Designing a minibinder against a SnoaL-like protein

How can a small helical protein cover a greasy surface without stranding the polar groups around it? That is the problem posed by this SnoaL-like domain-containing protein from Bacillales, where leucine, valine and phenylalanine side chains lie among charged residues and loop backbone. Burying nonpolar surface is favorable, but a polar group that loses its water needs a new partner. All structures and binding effects described here are computed predictions rather than measurements.

Target sequence: MEKSLDSVQSRTSEVFDAFRHALETGDTADFLKQVTEDFHFFVPLPLEGWNHKQEGKGRFEELVRFERSVFQMQLTPLIVLEDDDNGMVVFRSEGSLNGRHFSNELAIVFEFEGERTRCFREYVGMPLKNYENP

Starting binder, 83 residues: SFAGMSGDEVADYGIEQVKELVEHLPLSEETRKDVEEILEDIKKEAREYAKKFPGGPSEEELEIVAAFAYLAGYNAVSEILND

Here is the predicted structure of the unmutated complex.
């Protein structure tokens, strides 16, 4: 099958689905099959240990384990954008910890090298309800 | 790392990360005061959360306390700033 728009959205949707599966279940295998050997990533956590470039597949496994220990989450894709080299997903993350519910809107940008992901950059944004009610 | 820190110190650290973000924003004095008040309340909540770990939080659990303090503080500030 060869459609440029379908192929680009399918690549972005596939890697996001694997990312979501990793965070929702702890199973990182599908995501890690899709990354390059020099894979690295950035997360929007200004905490020591996480506030800089993160390198490697093993570090991603640590991220998943850490985030799942902080709160149980569900990720909902809202917007998918893509070009030849990048895919972006705006998504909602909802979860709870110690009876406190969290709802954040985030964006993740996947930087591709062929069919594999070389880097992702995750950003946290404002809640949609506050944006809709100015 | 959080080695050698108490749960209270780590909760305070998480809130300080939120304060550093807010420090760079051009907020009115009134909004700054509201943010400071809610962050003090969240800091107390995070310190109480740290006490819920049996035998005290492990080094890994201290990272969870820091993350809780930061996330709760960030969400509370975000609600104030988007009002």
């Amino acid at each position: 099958m060869e459609k440029s728009l379908d192929s680009v959205q399918s690549r972005t949707s596939e890697v996001f689905d694997a990312f979501r599966h990793a965070l929702e279940t702890g199973d990182t295998a599908d995501f890690l099959k899709q990354v390059t050997e020099d894979f690295h990533f950035f997360v929007p956590l200004p905490l020591e240990g996480w506030n800089h470039k993160q390198e490697g597949k093993g570090r991603f496994e640590e991220l998943v384990r850490f985030e799942r220990s902080v709160f149980q989450m569900q990720l909902t894709p809202l917007i998918v954008l893509e070009d030849d080299d990048n895919g972006m997903v705006v998504f909602r993350s909802e979860g709870s910890l110690n009876g406190r519910h969290f709802s954040n809107e985030l964006a993740i940008v996947f930087e591709f090298e062929g069919e594999r992901t070389r880097c992702f950059r995750e950003y946290v944004g404002m809640p949609l309800k506050n944006y809709e009610n100015p | 790392s959080f080695a050698g820190m108490s749960g209270d110190e780590v909760a305070d650290y998480g809130i300080e990360q939120v304060k550093e973000l807010v420090e760079h924003l051009p907020l009115s004095e009134e909004t700054r005061k509201d943010v400071e008040e809610i962050l003090e309340d969240i800091k107390k909540e995070a310190r109480e959360y740290a006490k819920k770990f049996p035998g005290g939080p492990s080094e890994e659990e201290l990272e969870i306390v820091a993350a809780f303090a930061y996330l709760a503080g960030y969400n509370a500030v975000s609600e104030i700033l988007n009002d």

The binder starts with its third helix lying across the target's nonpolar side chains. From the second helix, Glu45 forms a salt bridge with target Arg100, while Ser1 and Tyr13 hydrogen bond to target Glu48. Every replacement is made in the binder, and each mutant is built from and compared with the incumbent, the best design so far.

1. With Lys52 to Phe, Phe68 to His and Asn82 to Asp, predicted affinity falls. The mutant cannot be placed reliably on the target, so its contacts are unknown. In the incumbent, Lys52 hydrogen bonds to target Asn98, Phe68 rests against target Leu97 and Phe102, and Asn82 only grazes the surface. Losing a donor or making a nonpolar contact polar could each be costly, but the effects cannot be separated.

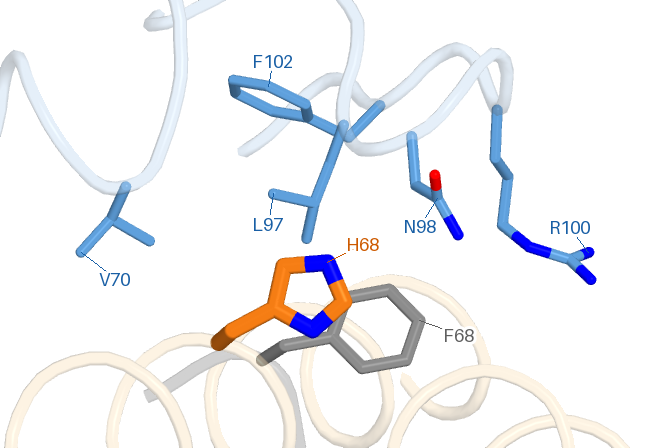
Phe68 to His near target Leu97 and Phe102, with the old side chain gray, the new one orange and target residues blue. The close-ups each come from a single predicted structure, whose polar contacts are dashed; the description keeps to bonds found in a majority of the models.

2. Phe68 to Tyr leaves predicted affinity about level. The ring keeps target Leu97 and exchanges target Phe102 for Asn98. The added hydroxyl seems tolerable at this partly polar spot, but Phe68 stays.

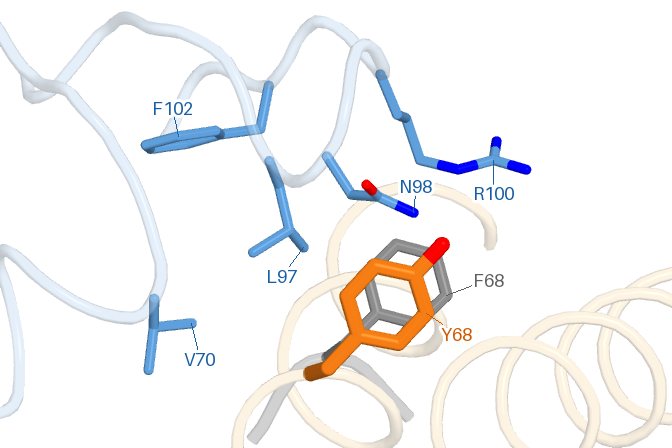
Phe68 to Tyr, with target Leu97, Asn98 and Phe102.

3. Leu71 to Phe makes little difference to predicted affinity. The larger side chain still meets the target's Phe71 but trades target Phe102 for Leu45. Elsewhere the binder picks up target Tyr131 and Leu47 and loses its hydrogen bond to target Asn98. Gains and losses may cancel, and the leucine is kept.

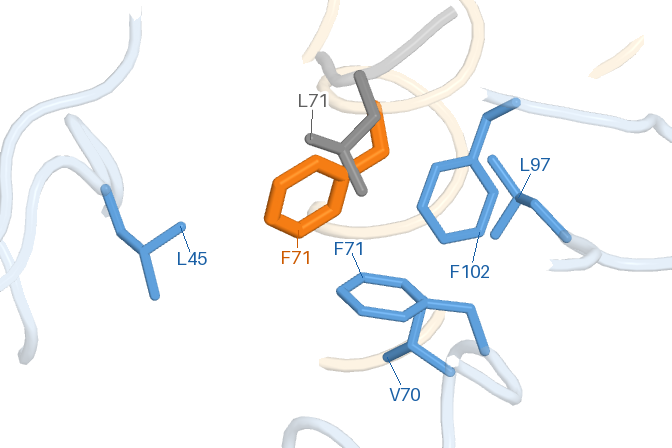
Binder Leu71 to Phe, among target Leu45, Phe71 and Phe102.

4. After Lys52 to Gln, predicted affinity holds steady. The shorter glutamine only brushes target Asn98, where lysine made a hydrogen bond, while binder Asn75 gains one to the backbone of target Ser103. The lysine's bond appears dispensable, though the incumbent stands.

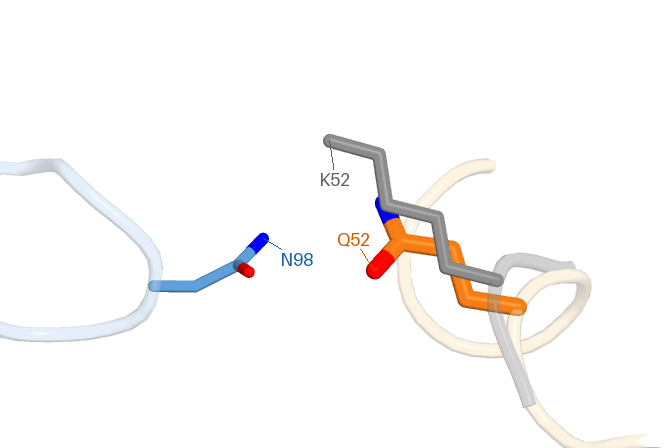
Lys52 to Gln, beside target Asn98.

5. Predicted affinity falls sharply with Tyr13 to Arg, Glu45 to Lys and Glu79 to Asp, and no trustworthy pose emerges. Tyr13 had bonded to the backbone of target Glu48, and Glu79 had no stable contact. Putting lysine where Glu45 paired with target Arg100 could turn attraction into repulsion, although this mutant does not isolate that effect.

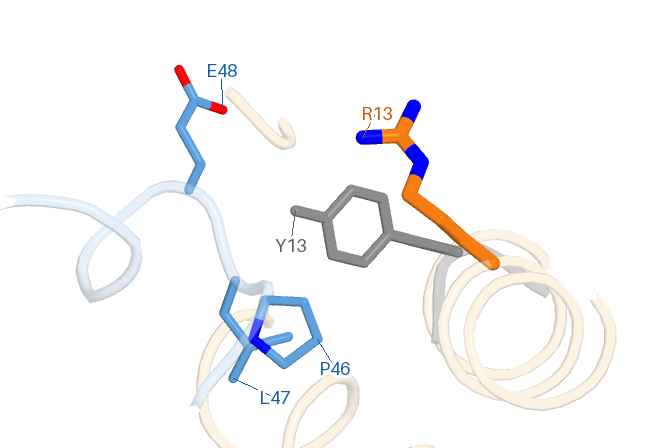
Tyr13 to Arg, near target Pro46, Leu47 and Glu48.

6. Tyr74 to Phe raises predicted affinity, and this mutant becomes the incumbent. The ring keeps target Val124 and now also meets target Met126, as does binder Val77. A hydroxyl is costly to bury without a partner, so removing it plausibly lets the ring settle against these nonpolar side chains.

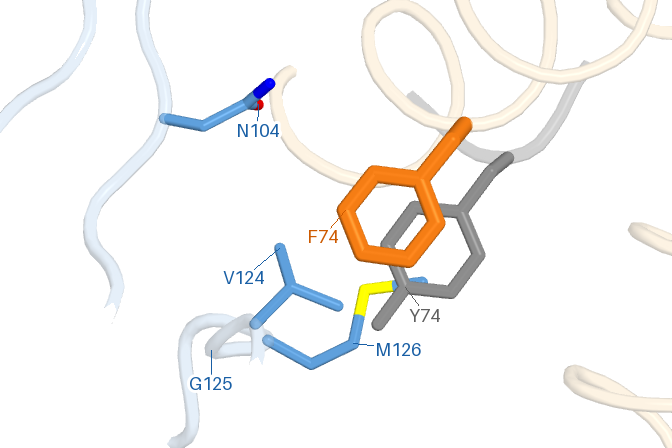
Tyr74 to Phe, with target Val124 and Met126.

7. Phe74 to Val brings a large fall in predicted affinity. Valine loses target Val124 and scarcely reaches Met126. Nonpolar character alone is apparently insufficient here, and the side chain probably needs the ring's reach as well. Phe74 remains.

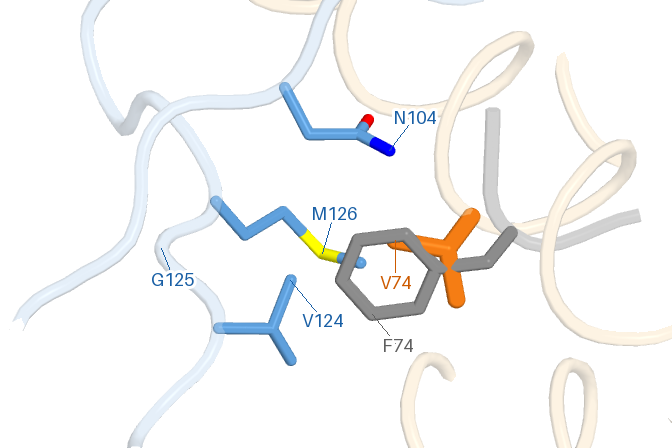
Phe74 to Val, with target Val124 and Met126.

8. When Met5 to Lys, Glu23 to Lys and Ala67 to Val are combined, predicted affinity rises, and all three are carried forward. Positions 5 and 23 make no lasting target contact before or after. Val67 presents more nonpolar surface to the same partners alanine had, target Phe66 and Val70. Elsewhere binder Phe2 meets target Leu47, Tyr49 meets target Leu97, and Glu60 forms a salt bridge with target Arg65, while Tyr13 loses its bond to target Glu48. No single replacement can be credited.

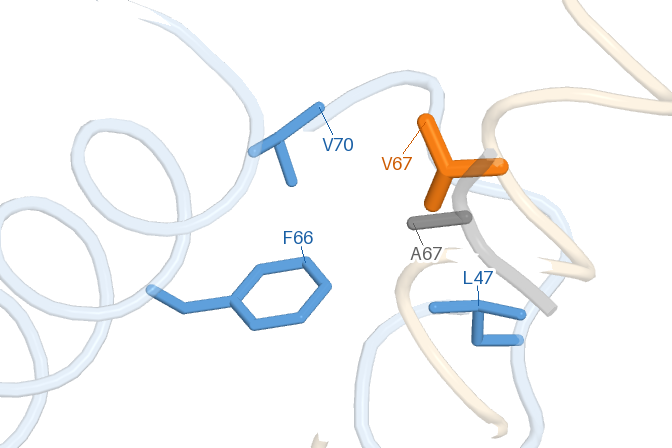
Ala67 to Val, near target Leu47, Phe66 and Val70.

9. For Tyr13 to Phe, Lys52 to Glu and Phe68 to Trp together, predicted affinity falls steeply. Without a hydroxyl, position 13 loses the hydrogen bond it had been making to the backbone of target Pro46. Glu52 lets go of target Asn98. Trp68 bonds to the backbone of target Leu97 but gives up target Phe102. Any of these losses may contribute.

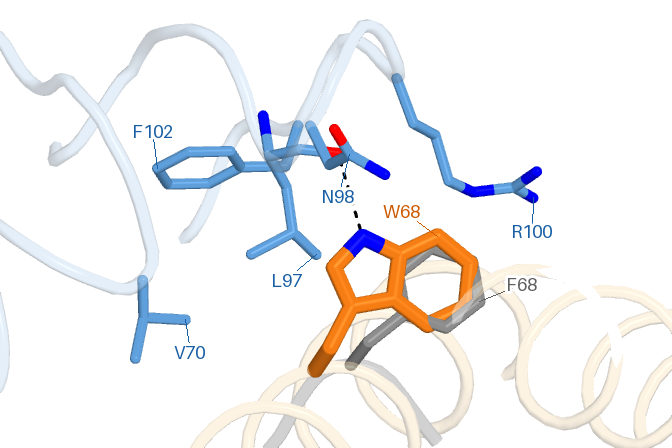
Phe68 to Trp, with target Leu97, Asn98, Arg100 and Phe102.

10. Phe68 to Val also lowers predicted affinity greatly. The incumbent's ring spans target Leu97, Asn98, Arg100 and Phe102, whereas valine reaches only Leu97. The small, branched side chain probably leaves much of this patch uncovered.

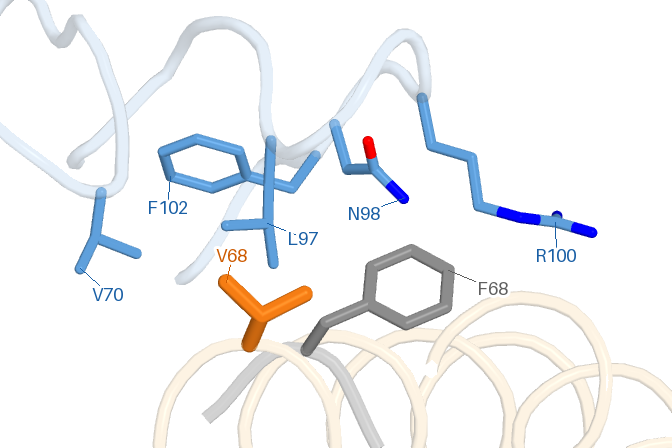
Phe68 to Val, with target Leu97, Asn98, Arg100 and Phe102.

11. With Glu63 to Val, predicted affinity falls. Both side chains lie against target Phe66. Binder Phe2 loses target Leu47, while Asp83 gains a salt bridge with target Lys129. These contacts offer no clear explanation, but an aromatic neighbor evidently does not guarantee that a nonpolar replacement will help.

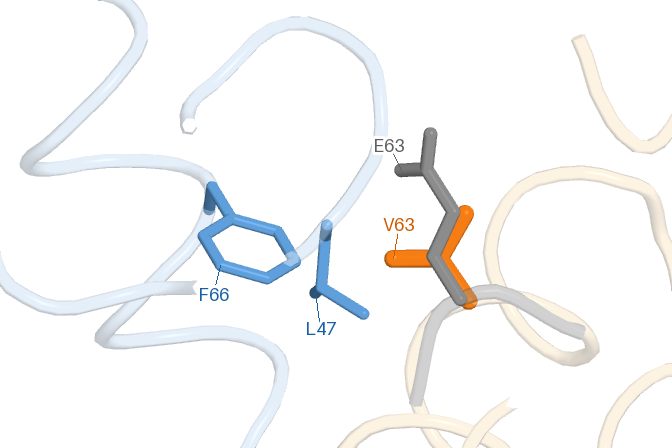
Glu63 to Val, near target Leu47 and Phe66.

12. Phe68 to Trp, now on its own, lowers predicted affinity. The indole keeps all of phenylalanine's partners and adds a hydrogen bond to the backbone of target Leu97, so the contacts do not account for the loss. Its bulk may fit awkwardly. The fall is smaller than in mutant 9, suggesting that the replacements at 13 and 52, singly or together, added to the cost there.

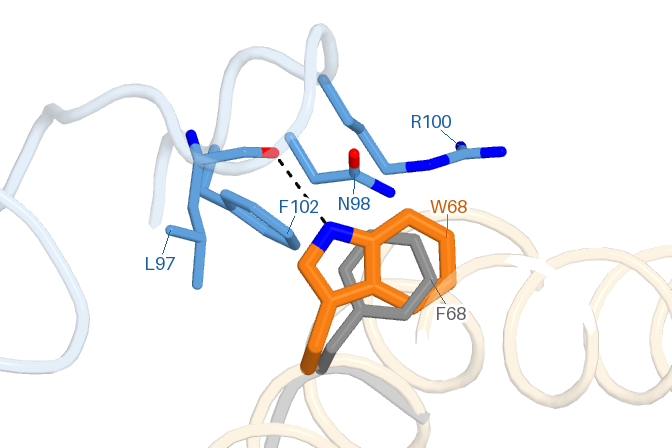
Phe68 to Trp, beside target Leu97, Asn98, Arg100 and Phe102.

13. Predicted affinity rises with Ala66 to Val, giving a new incumbent. Alanine hardly reached target Leu47, but valine sits against it, and binder Glu63 joins the contact. The extra methyl groups probably fill a gap beside this loop, outweighing the loss of Tyr13's bond to target Pro46 and Val67's contact with target Val70.

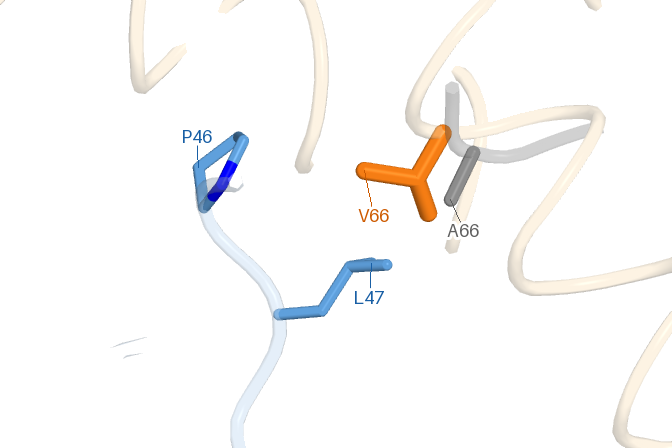
Binder Ala66 to Val, near target Pro46 and Leu47.

14. Tyr13 to Trp causes a steep fall in predicted affinity. Tyrosine by now only skims target Pro46, whereas tryptophan rests on it. The added contact does not explain the result, though the bulkier ring might disturb the binder's own packing.

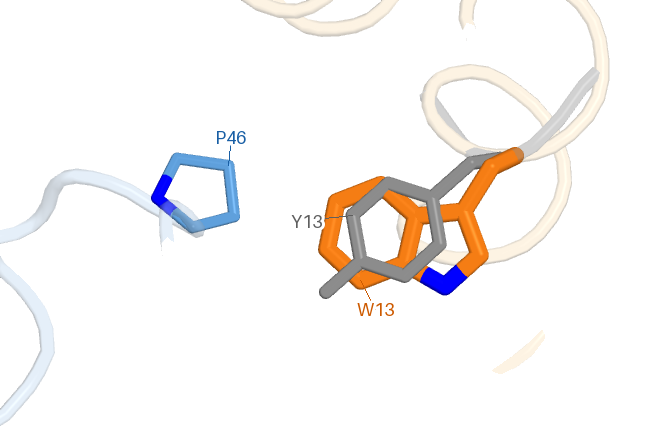
Tyr13 to Trp, beside target Pro46.

15. Leu62 to Lys, Phe68 to Tyr and Leu71 to Phe together leave predicted affinity essentially unchanged. Position 62 has no steady target contact in either form. Tyr68 keeps target Leu97 and Arg100 but loses Asn98 and Phe102. The new ring at binder position 71 keeps the target's Phe71 and swaps Phe102 for Leu45 and Val124. As in mutants 2 and 3, the rings seem to redistribute contact without net benefit, and the incumbent stays.

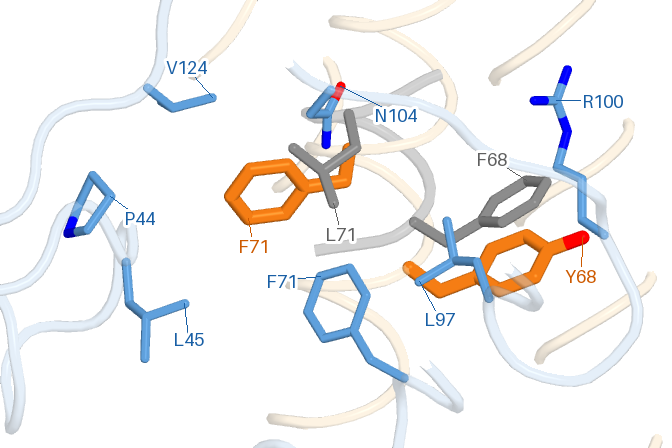
Binder Phe68 to Tyr and Leu71 to Phe, with target Leu45, Phe71, Leu97, Arg100 and Val124.

16. Ile42 to Met produces a large fall in predicted affinity. Either side chain makes only glancing contact with target Arg100, so the interface gives no evident reason. Isoleucine may matter for holding the second helix in place within the binder.

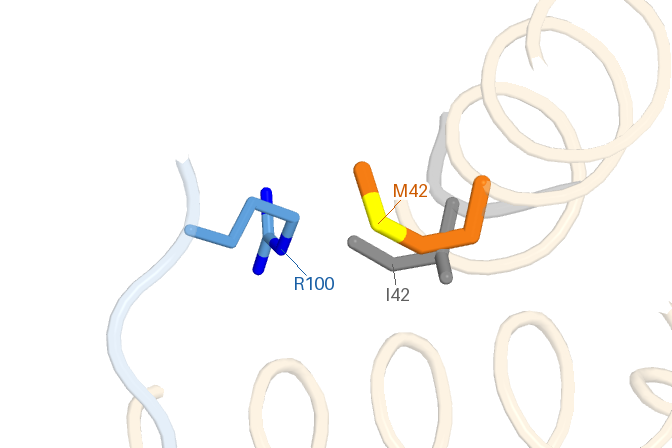
Ile42 to Met, near target Arg100.

The best design overall is mutant 13, which carries Met5 to Lys, Glu23 to Lys, Ala66 to Val, Ala67 to Val and Tyr74 to Phe. Its predicted affinity is far above that of the start, and its interface is modelled with confidence.

Final binder: SFAGKSGDEVADYGIEQVKELVKHLPLSEETRKDVEEILEDIKKEAREYAKKFPGGPSEEELEIVVVFAYLAGFNAVSEILND

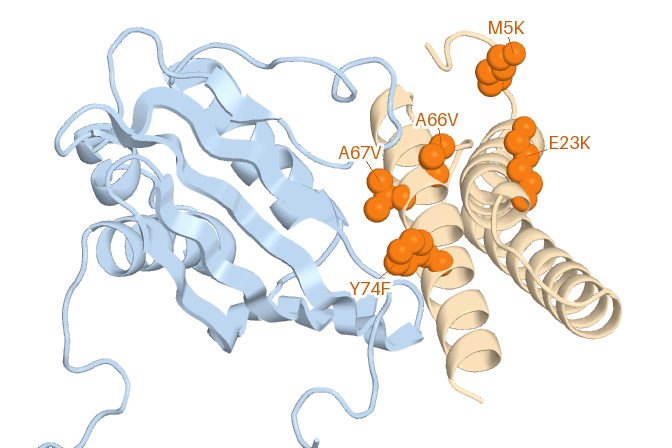
The final complex, with the target pale blue, the binder pale orange and side chains that differ from the start as orange spheres.

The predictions favor a third helix whose nonpolar side chains are sized to their sites. Position 74 prefers phenylalanine against target Val124 and Met126. Position 68 suits a six-membered aromatic ring, Phe or Tyr, beside target Leu97, and position 71 accepts Leu or Phe against the target's Phe71. Valine at binder position 66 reaches target Leu47, and valine at 67 meets target Phe66, though its benefit is never tested alone.

Around this core, the favored design has Glu45 and Glu60 paired with target Arg100 and Arg65, and hydrogen bonds from Asn75 to target Asn104 and from Ser78 and Asn82 to the backbone of target Pro127. Position 52 tolerates Lys or Gln. The predictions argue against valine at 63, 68 or 74, tryptophan at 13 or 68, and methionine at 42. Reversing the charge at 45 is suspect too, though it is tried only alongside other replacements.